Q: The target is a Mutator family transposase from Streptococcus, possibly a single domain: MTDGFKGLEQIISQAYSLAKPQRCLIYISRNLASKVKRADRAVILEQFKTIYRAENLEMAVQALEDFIAEWKPKYRKVWRILIIF
The starting design is a 91-residue minibinder: QNLSEIIMVLIFLRGLEEFENESEIQDLVDDLDSEESERALGNLEEMEEIFDEMEEVAKKEENPEKREKNLKMIKSLRKKNKAMIKLLRKR

The predicted pose of the binder on its target:
């Protein structure tokens, strides 16, 4: 995560009150499962869920960065999958 | 307050940030099947409205260095979003 991106966290929180995108966790899970080896599927999916289940935005950001750090070395494109859903 | 939806937007924008050039965007688009392409296009189009709102919020920042930095980042992400929409519509 770059320093320039960090400034967007507050902006997103304020802007979101005006719009509500429709997203489906089922499709995210399916896309992740289809792009990783069978042995990794359960672990990667549970770690992804910790991002959504975070108690606050700070914890969500940390969980997201931990997720990327864990899986980016093995699956270079895994973070790009997140925009498909 | 809908924290999970804010987190969804954050995740999306973080994913966009990872693309370094148009070749990487093309590679992603090429990997998608028809259903994935339709869903991705819908999500990307939805994000254009959110980008509009983010720019409006960012313009209110009183510190000119922060304001310009935030707006530059938003425009960079929006450019990637538009590039992906364009490639998906060509398919």
């Amino acid at each position: 995560m770059t320093d320039g991106f960090k400034g967007l966290e507050q902006i997103i929180s304020q802007a979101y009150s005006l719009a509500k995108p429709q997203r489906c966790l089922i499709y995210i899970s399916r896309n992740l499962a289809s792009k990783v080896k069978r042995a990794d599927r359960a672990v990667i999916l549970e770690q992804f869920k910790t991002i959504y289940r975070a108690e606050n935005l700070e914890m969500a950001v940390q969980a997201l960065e931990d997720f990327i750090a864990e899986w980016k070395p093995k699956y270079r494109k895994v973070w790009r999958i997140l925009i498909i859903f | 307050q809908n924290l999970s939806e804010i987190i969804m937007v954050l995740i999306f924008l973080r994913g966009l940030e990872e693309f370094e050039n148009e070749s990487e965007i093309q590679d992603l688009v090429d990997d998608l099947d028809s259903e994935e392409s339709e869903r991705a296009l819908g999500n990307l189009e939805e994000m254009e409205e959110i980008f509009d709102e983010m720019e409006e919020v960012a313009k209110k920042e009183e510190n000119p260095e922060k304001r310009e930095k935030n707006l530059k980042m938003i425009k960079s992400l929006r450019k990637k979003n538009k590039a992906m929409i364009k490639l998906l519509r060509k398919r």
How does it sit?

A: Every structure and effect described here is computed, not measured. Binder helix 1 lays I7, L10 and I11 against a hydrophobic target surface that includes F5, I51 and L64, while its R14 and E18 form salt bridges with target E65 and K72. Helix 2 meets the target around R80 and I83, and helices 3 and 4 reach target L8, I11 and F85.

Q: How does G15→A in the binder affect the favourability of binding?

A: It is predicted to be about unchanged. The added methyl in helix 1 rests against target I83, while binder N43 loses a hydrogen bond to the target's I84 backbone. The start remains the working design.

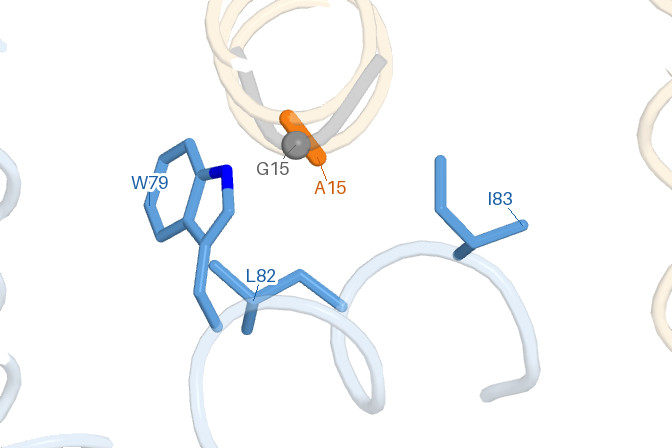
G15→A near target W79, L82 and I83, with the old side chain gray, the new one orange and target residues blue. Dashes in these pictures mark polar contacts in a single prediction; the text goes by what most predictions agree on, which may be fewer bonds.

Q: Is E5→G/L10→A/L28→F deleterious?

A: No, it is predicted to help, and it becomes the working design. In helix 2, L28 reaches only target I83, whereas the phenylalanine spreads across R80, I81, I83 and I84. In helix 1, alanine loosens position 10's contact with target F5 and V61, and position 5 stays peripheral. The broader aromatic contact may explain the gain, but no mutation is isolated.

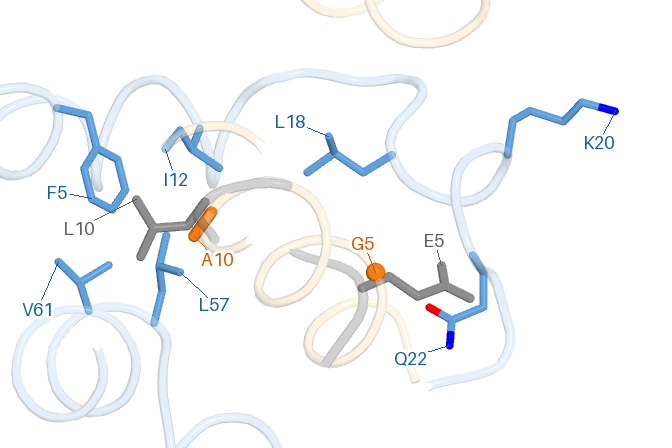
L10→A and E5→G with target F5, K20, Q22 and V61.

Q: Is the S4→D/F12→M/E24→N/R39→Q variant a stronger or weaker binder?

A: Weaker, by prediction, so it is dropped. Binder position 4 loses its hydrogen bond to target Q22, and neutral N24 cannot keep helix 2's salt bridge with target R80. Binder Q39 trades target Y27 and I84 for F85, which binder M12 no longer covers. The lost polar pairings may contribute.

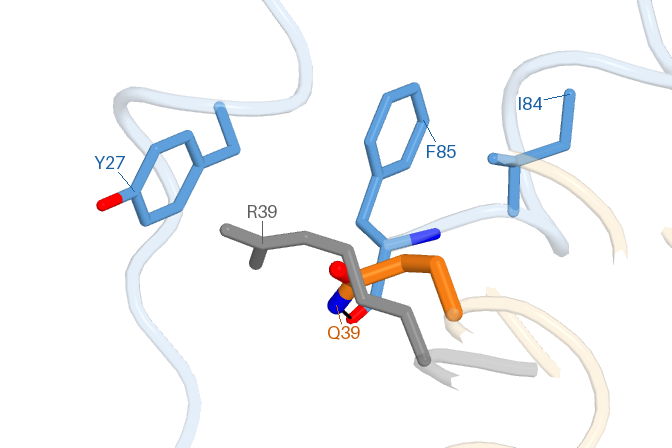
R39→Q with target Y27, I84 and F85.

Q: Does I6→P weaken or strengthen binding?

A: Neither; predicted binding holds steady, and I6 stays. Proline keeps target L57 but lets go of S13. It usually disrupts helices, so its place near the start of helix 1 may be why it is tolerated.

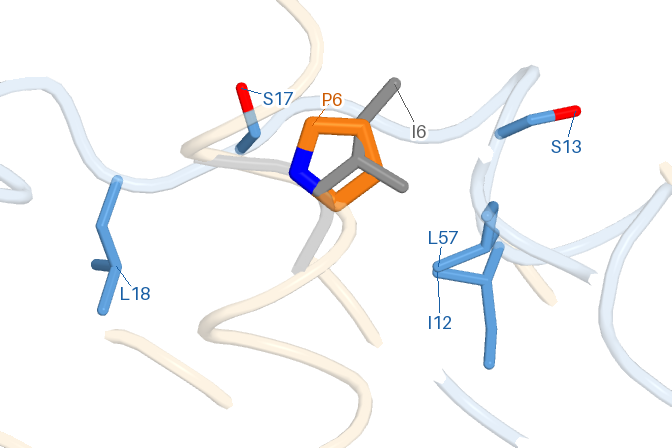
I6→P with target I12, S13 and L57.

Q: What does A10→L/R14→H/F28→M do to the favourability of binding?

A: It goes down in the prediction, and the working design stands. Leucine reaches target I12 and L64, but histidine replaces the salt bridge to target E65 with a hydrogen bond. Methionine merely grazes target I83, giving up the ring's broad coverage. Either loss could matter.

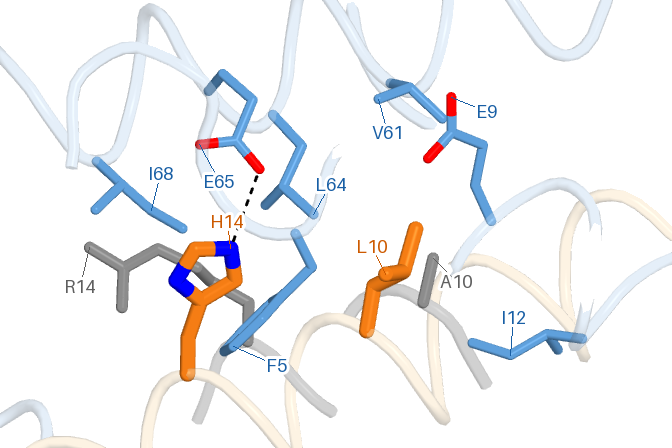
R14→H and A10→L with target F5, I12, L64 and E65.

Q: Is A10→K/F12→I/A40→G harmful to binding?

A: Yes, it is predicted to be far worse, and it is discarded. Lysine pairs with target E9 but brings a charge beside hydrophobic V61 and L64, where shedding water is probably costly. Binder I12 loses target F85, while position 40 in helix 3 has little contact either way.

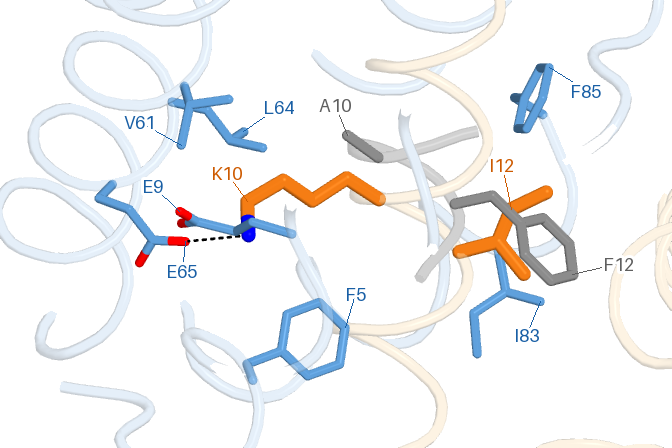
A10→K and F12→I with target E9, V61, L64, I83 and F85.

Q: Does F12→L/F19→Q/N70→L bind more or less strongly than the working design?

A: Less strongly, as modelled, so it is not kept. Binder L12 loses target I83, loop residue 19 shifts from target R80 to W79, and L70 in helix 4 holds target I11 but not L8. Removing the aromatic rings may thin the packing.

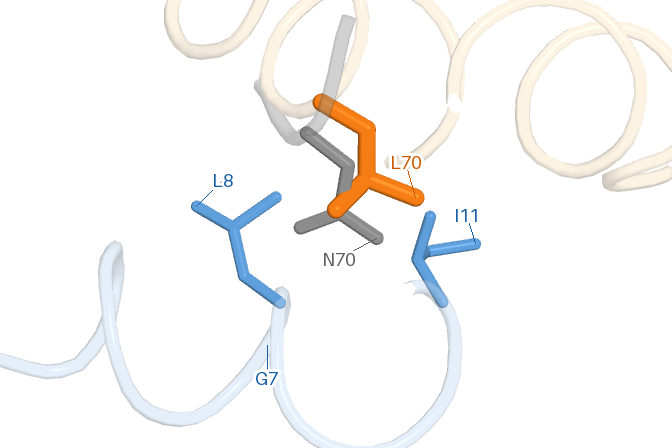
N70→L with target G7, L8 and I11.

Q: Does L3→A/I11→V/F12→M/E24→R strengthen or weaken binding?

A: It weakens predicted binding and is set aside. Alanine no longer reaches target E55 and N56, and the shorter valine leaves target F48 and I51. Arginine removes the salt bridge to target R80, itself positive. Methionine keeps binder F12's partners, so the other mutations seem likelier causes.

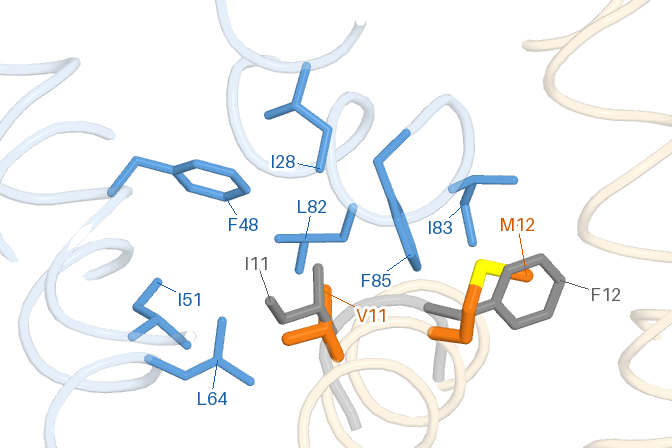
I11→V and F12→M with target F48, I51, L82, I83 and F85.

Q: How is the favourability of binding affected by I6→Q?

A: It is computed to go up, and this becomes the working design. Glutamine preserves helix 1's contacts with target S13 and L57 and adds a hydrogen bond to the S13 backbone. Binder L3 also gains target L57. The amide probably helps by satisfying a polar group that isoleucine cannot.

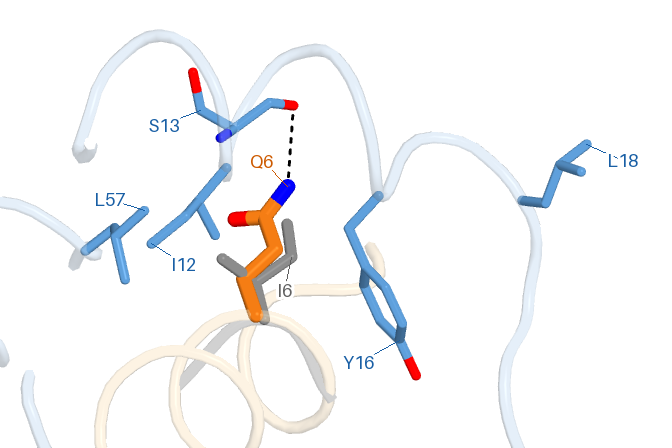
I6→Q with target I12, S13 and L57.

Q: Is I11→D/R14→K/E17→M/M54→F deleterious?

A: Yes, according to the prediction, so it is not adopted. Aspartate hydrogen-bonds to target Y52 but leaves F48 and I51, and its charge probably suits that hydrophobic patch poorly. Lysine retains target E65 but loses I68. Methionine still touches target F5, and F54 in helix 3 adds target I12 and A15.

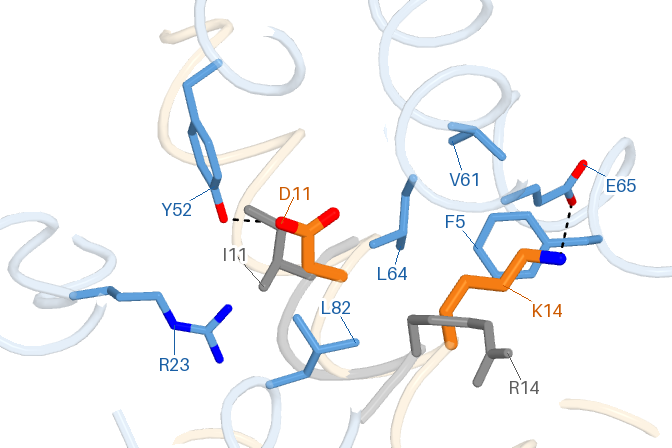
R14→K and I11→D with target Y52, L64, E65 and L82.

Q: Is the F12→R variant stronger or weaker?

A: Neither; it is predicted to be about on par, and F12 stays. Arginine exchanges the ring's contacts with target I83 and F85 for a hydrogen bond to the F85 backbone, while binder E36 gains a salt bridge with target K35. These changes may cancel.

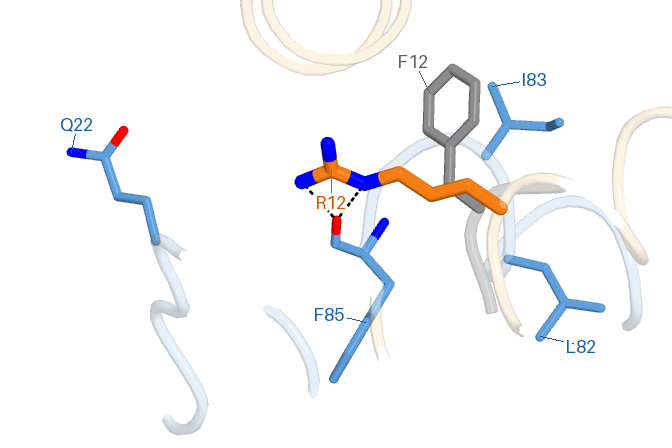
F12→R with target Q22, L82, I83 and F85.

Q: Does L3→F/S4→R/E35→T/M54→R weaken or strengthen binding?

A: Modelled binding stays level, so nothing is carried forward. Binder F3 adds target A54, binder R4 hydrogen-bonds to target Q22, and binder R54 bonds to the target's Q10 backbone. The threonine has no lasting contact. Binder I7 and I11 both lose target I51, perhaps offsetting the gains.

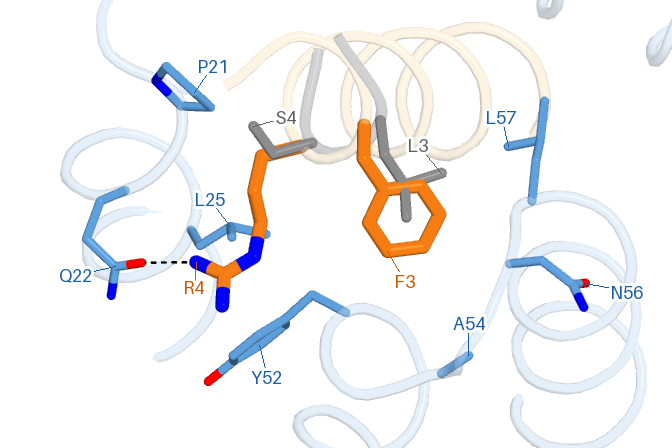
L3→F and S4→R with target P21, Q22, Y52, A54 and L57.

Q: How does L3→N/M8→L/N70→Y/L87→K change the favourability of binding?

A: It rises in the prediction, giving a new working design. Leucine in helix 1 leaves target R23 and nestles among L18, P21, C24, L25 and F85. Tyrosine in helix 4 keeps target I11 and hydrogen-bonds to Q10. Binder N3 has looser contacts than L3, and position 87 stays off the interface. The leucine and tyrosine are plausible contributors, though neither is tested alone.

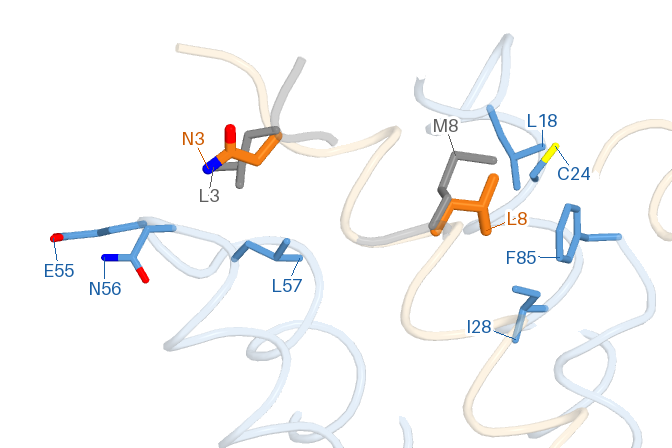
M8→L and L3→N with target L18, C24, N56, L57 and F85.

Q: Does V9→G/E36→S/R39→N/L77→Y harm binding?

A: Yes, it is expected to, and it is dropped. Glycine gives up target I12 and S17 and may destabilize helix 1. In helix 3, the shorter N39 loses target Y27 and I84, though S36 still meets that isoleucine. Closer contact between binder Y77 and target L8 apparently does not compensate.

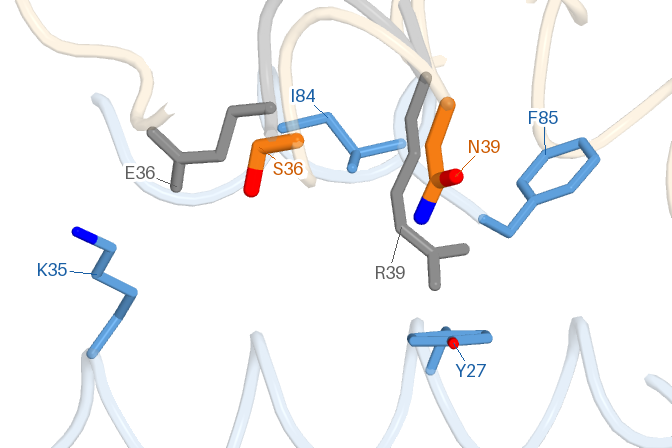
R39→N and E36→S with target Y27, K35, I84 and F85.

Q: Is A40→S/I50→M/Y70→D stronger or weaker than the working design?

A: Weaker, as computed, so it is not kept. In helix 3, methionine moves from target L18 to A15 and Y16, and serine remains marginal. Aspartate loses the hydrogen bond to target Q10 and sets a charge against nonpolar L8 and I11, a possible penalty.

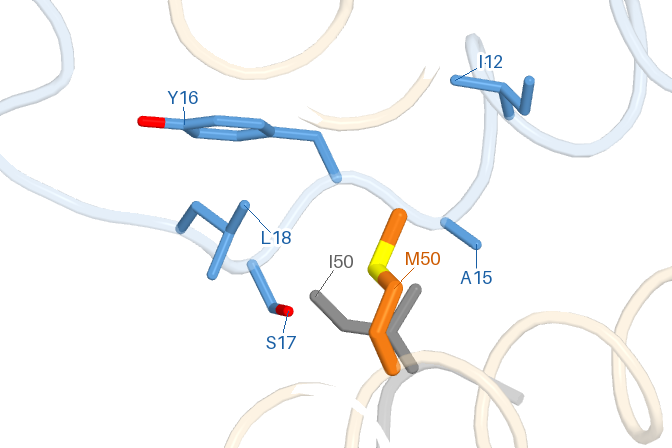
I50→M with target A15, Y16 and L18.

Q: Does A10→V/I11→V/Y70→M strengthen or weaken binding?

A: It weakens predicted binding, and the working design stands. Binder V10 contacts target I12, L57 and V61 in place of F5. Binder V11 loses target F48 and L64, and methionine lacks the hydroxyl to bond with target Q10. Their individual effects cannot be separated.

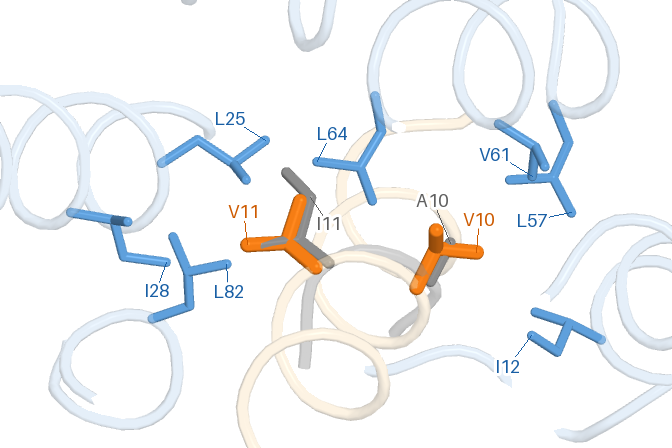
I11→V and A10→V with target I12, I28, L57, V61 and L82.

Q: Which design comes out best?

A: It carries L3→N/E5→G/I6→Q/M8→L/L10→A/L28→F/N70→Y/L87→K and is predicted to bind far better than the start, with a confidently modelled interface. Its sequence is: QNNSGQILVAIFLRGLEEFENESEIQDFVDDLDSEESERALGNLEEMEEIFDEMEEVAKKEENPEKREKYLKMIKSLRKKNKAMIKKLRKR

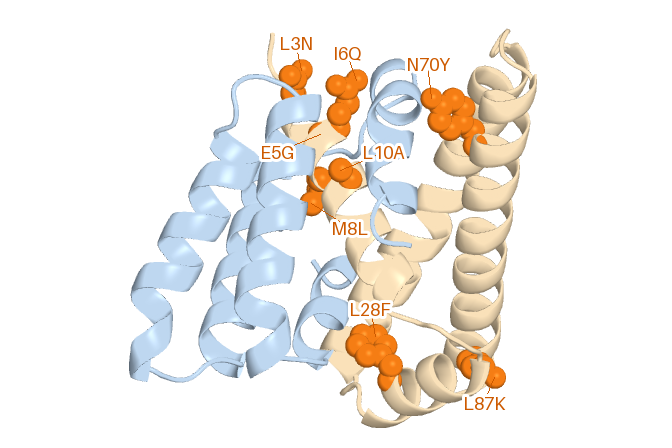
The whole final complex, with the target pale blue, the binder pale orange and side chains that differ from the start as orange spheres.

Q: What does this target want from a binder?

A: The predictions favor a largely hydrophobic helix 1 with polar edges: leucine at 8 near target L18 and L25, small alanine at 10, and isoleucine at 11 against target F48 and L82. Glutamine at 6, bonding to the target's S13 backbone, is the only gain shown in isolation. Binder R14 and E24 supply complementary charges to target E65 and R80. Beyond helix 1, the predictions also favor phenylalanine at 28 over target I83 and I84, a long arginine at 39 reaching target Y27, and tyrosine at 70 beside target Q10.

Binder position 12 is more forgiving, accepting arginine as well as phenylalanine. The changes to avoid, judging from variants with several mutations, are charges at binder positions 10, 11 or 70, shorter side chains at 11, 14 or 39, and loss of the acid at 24.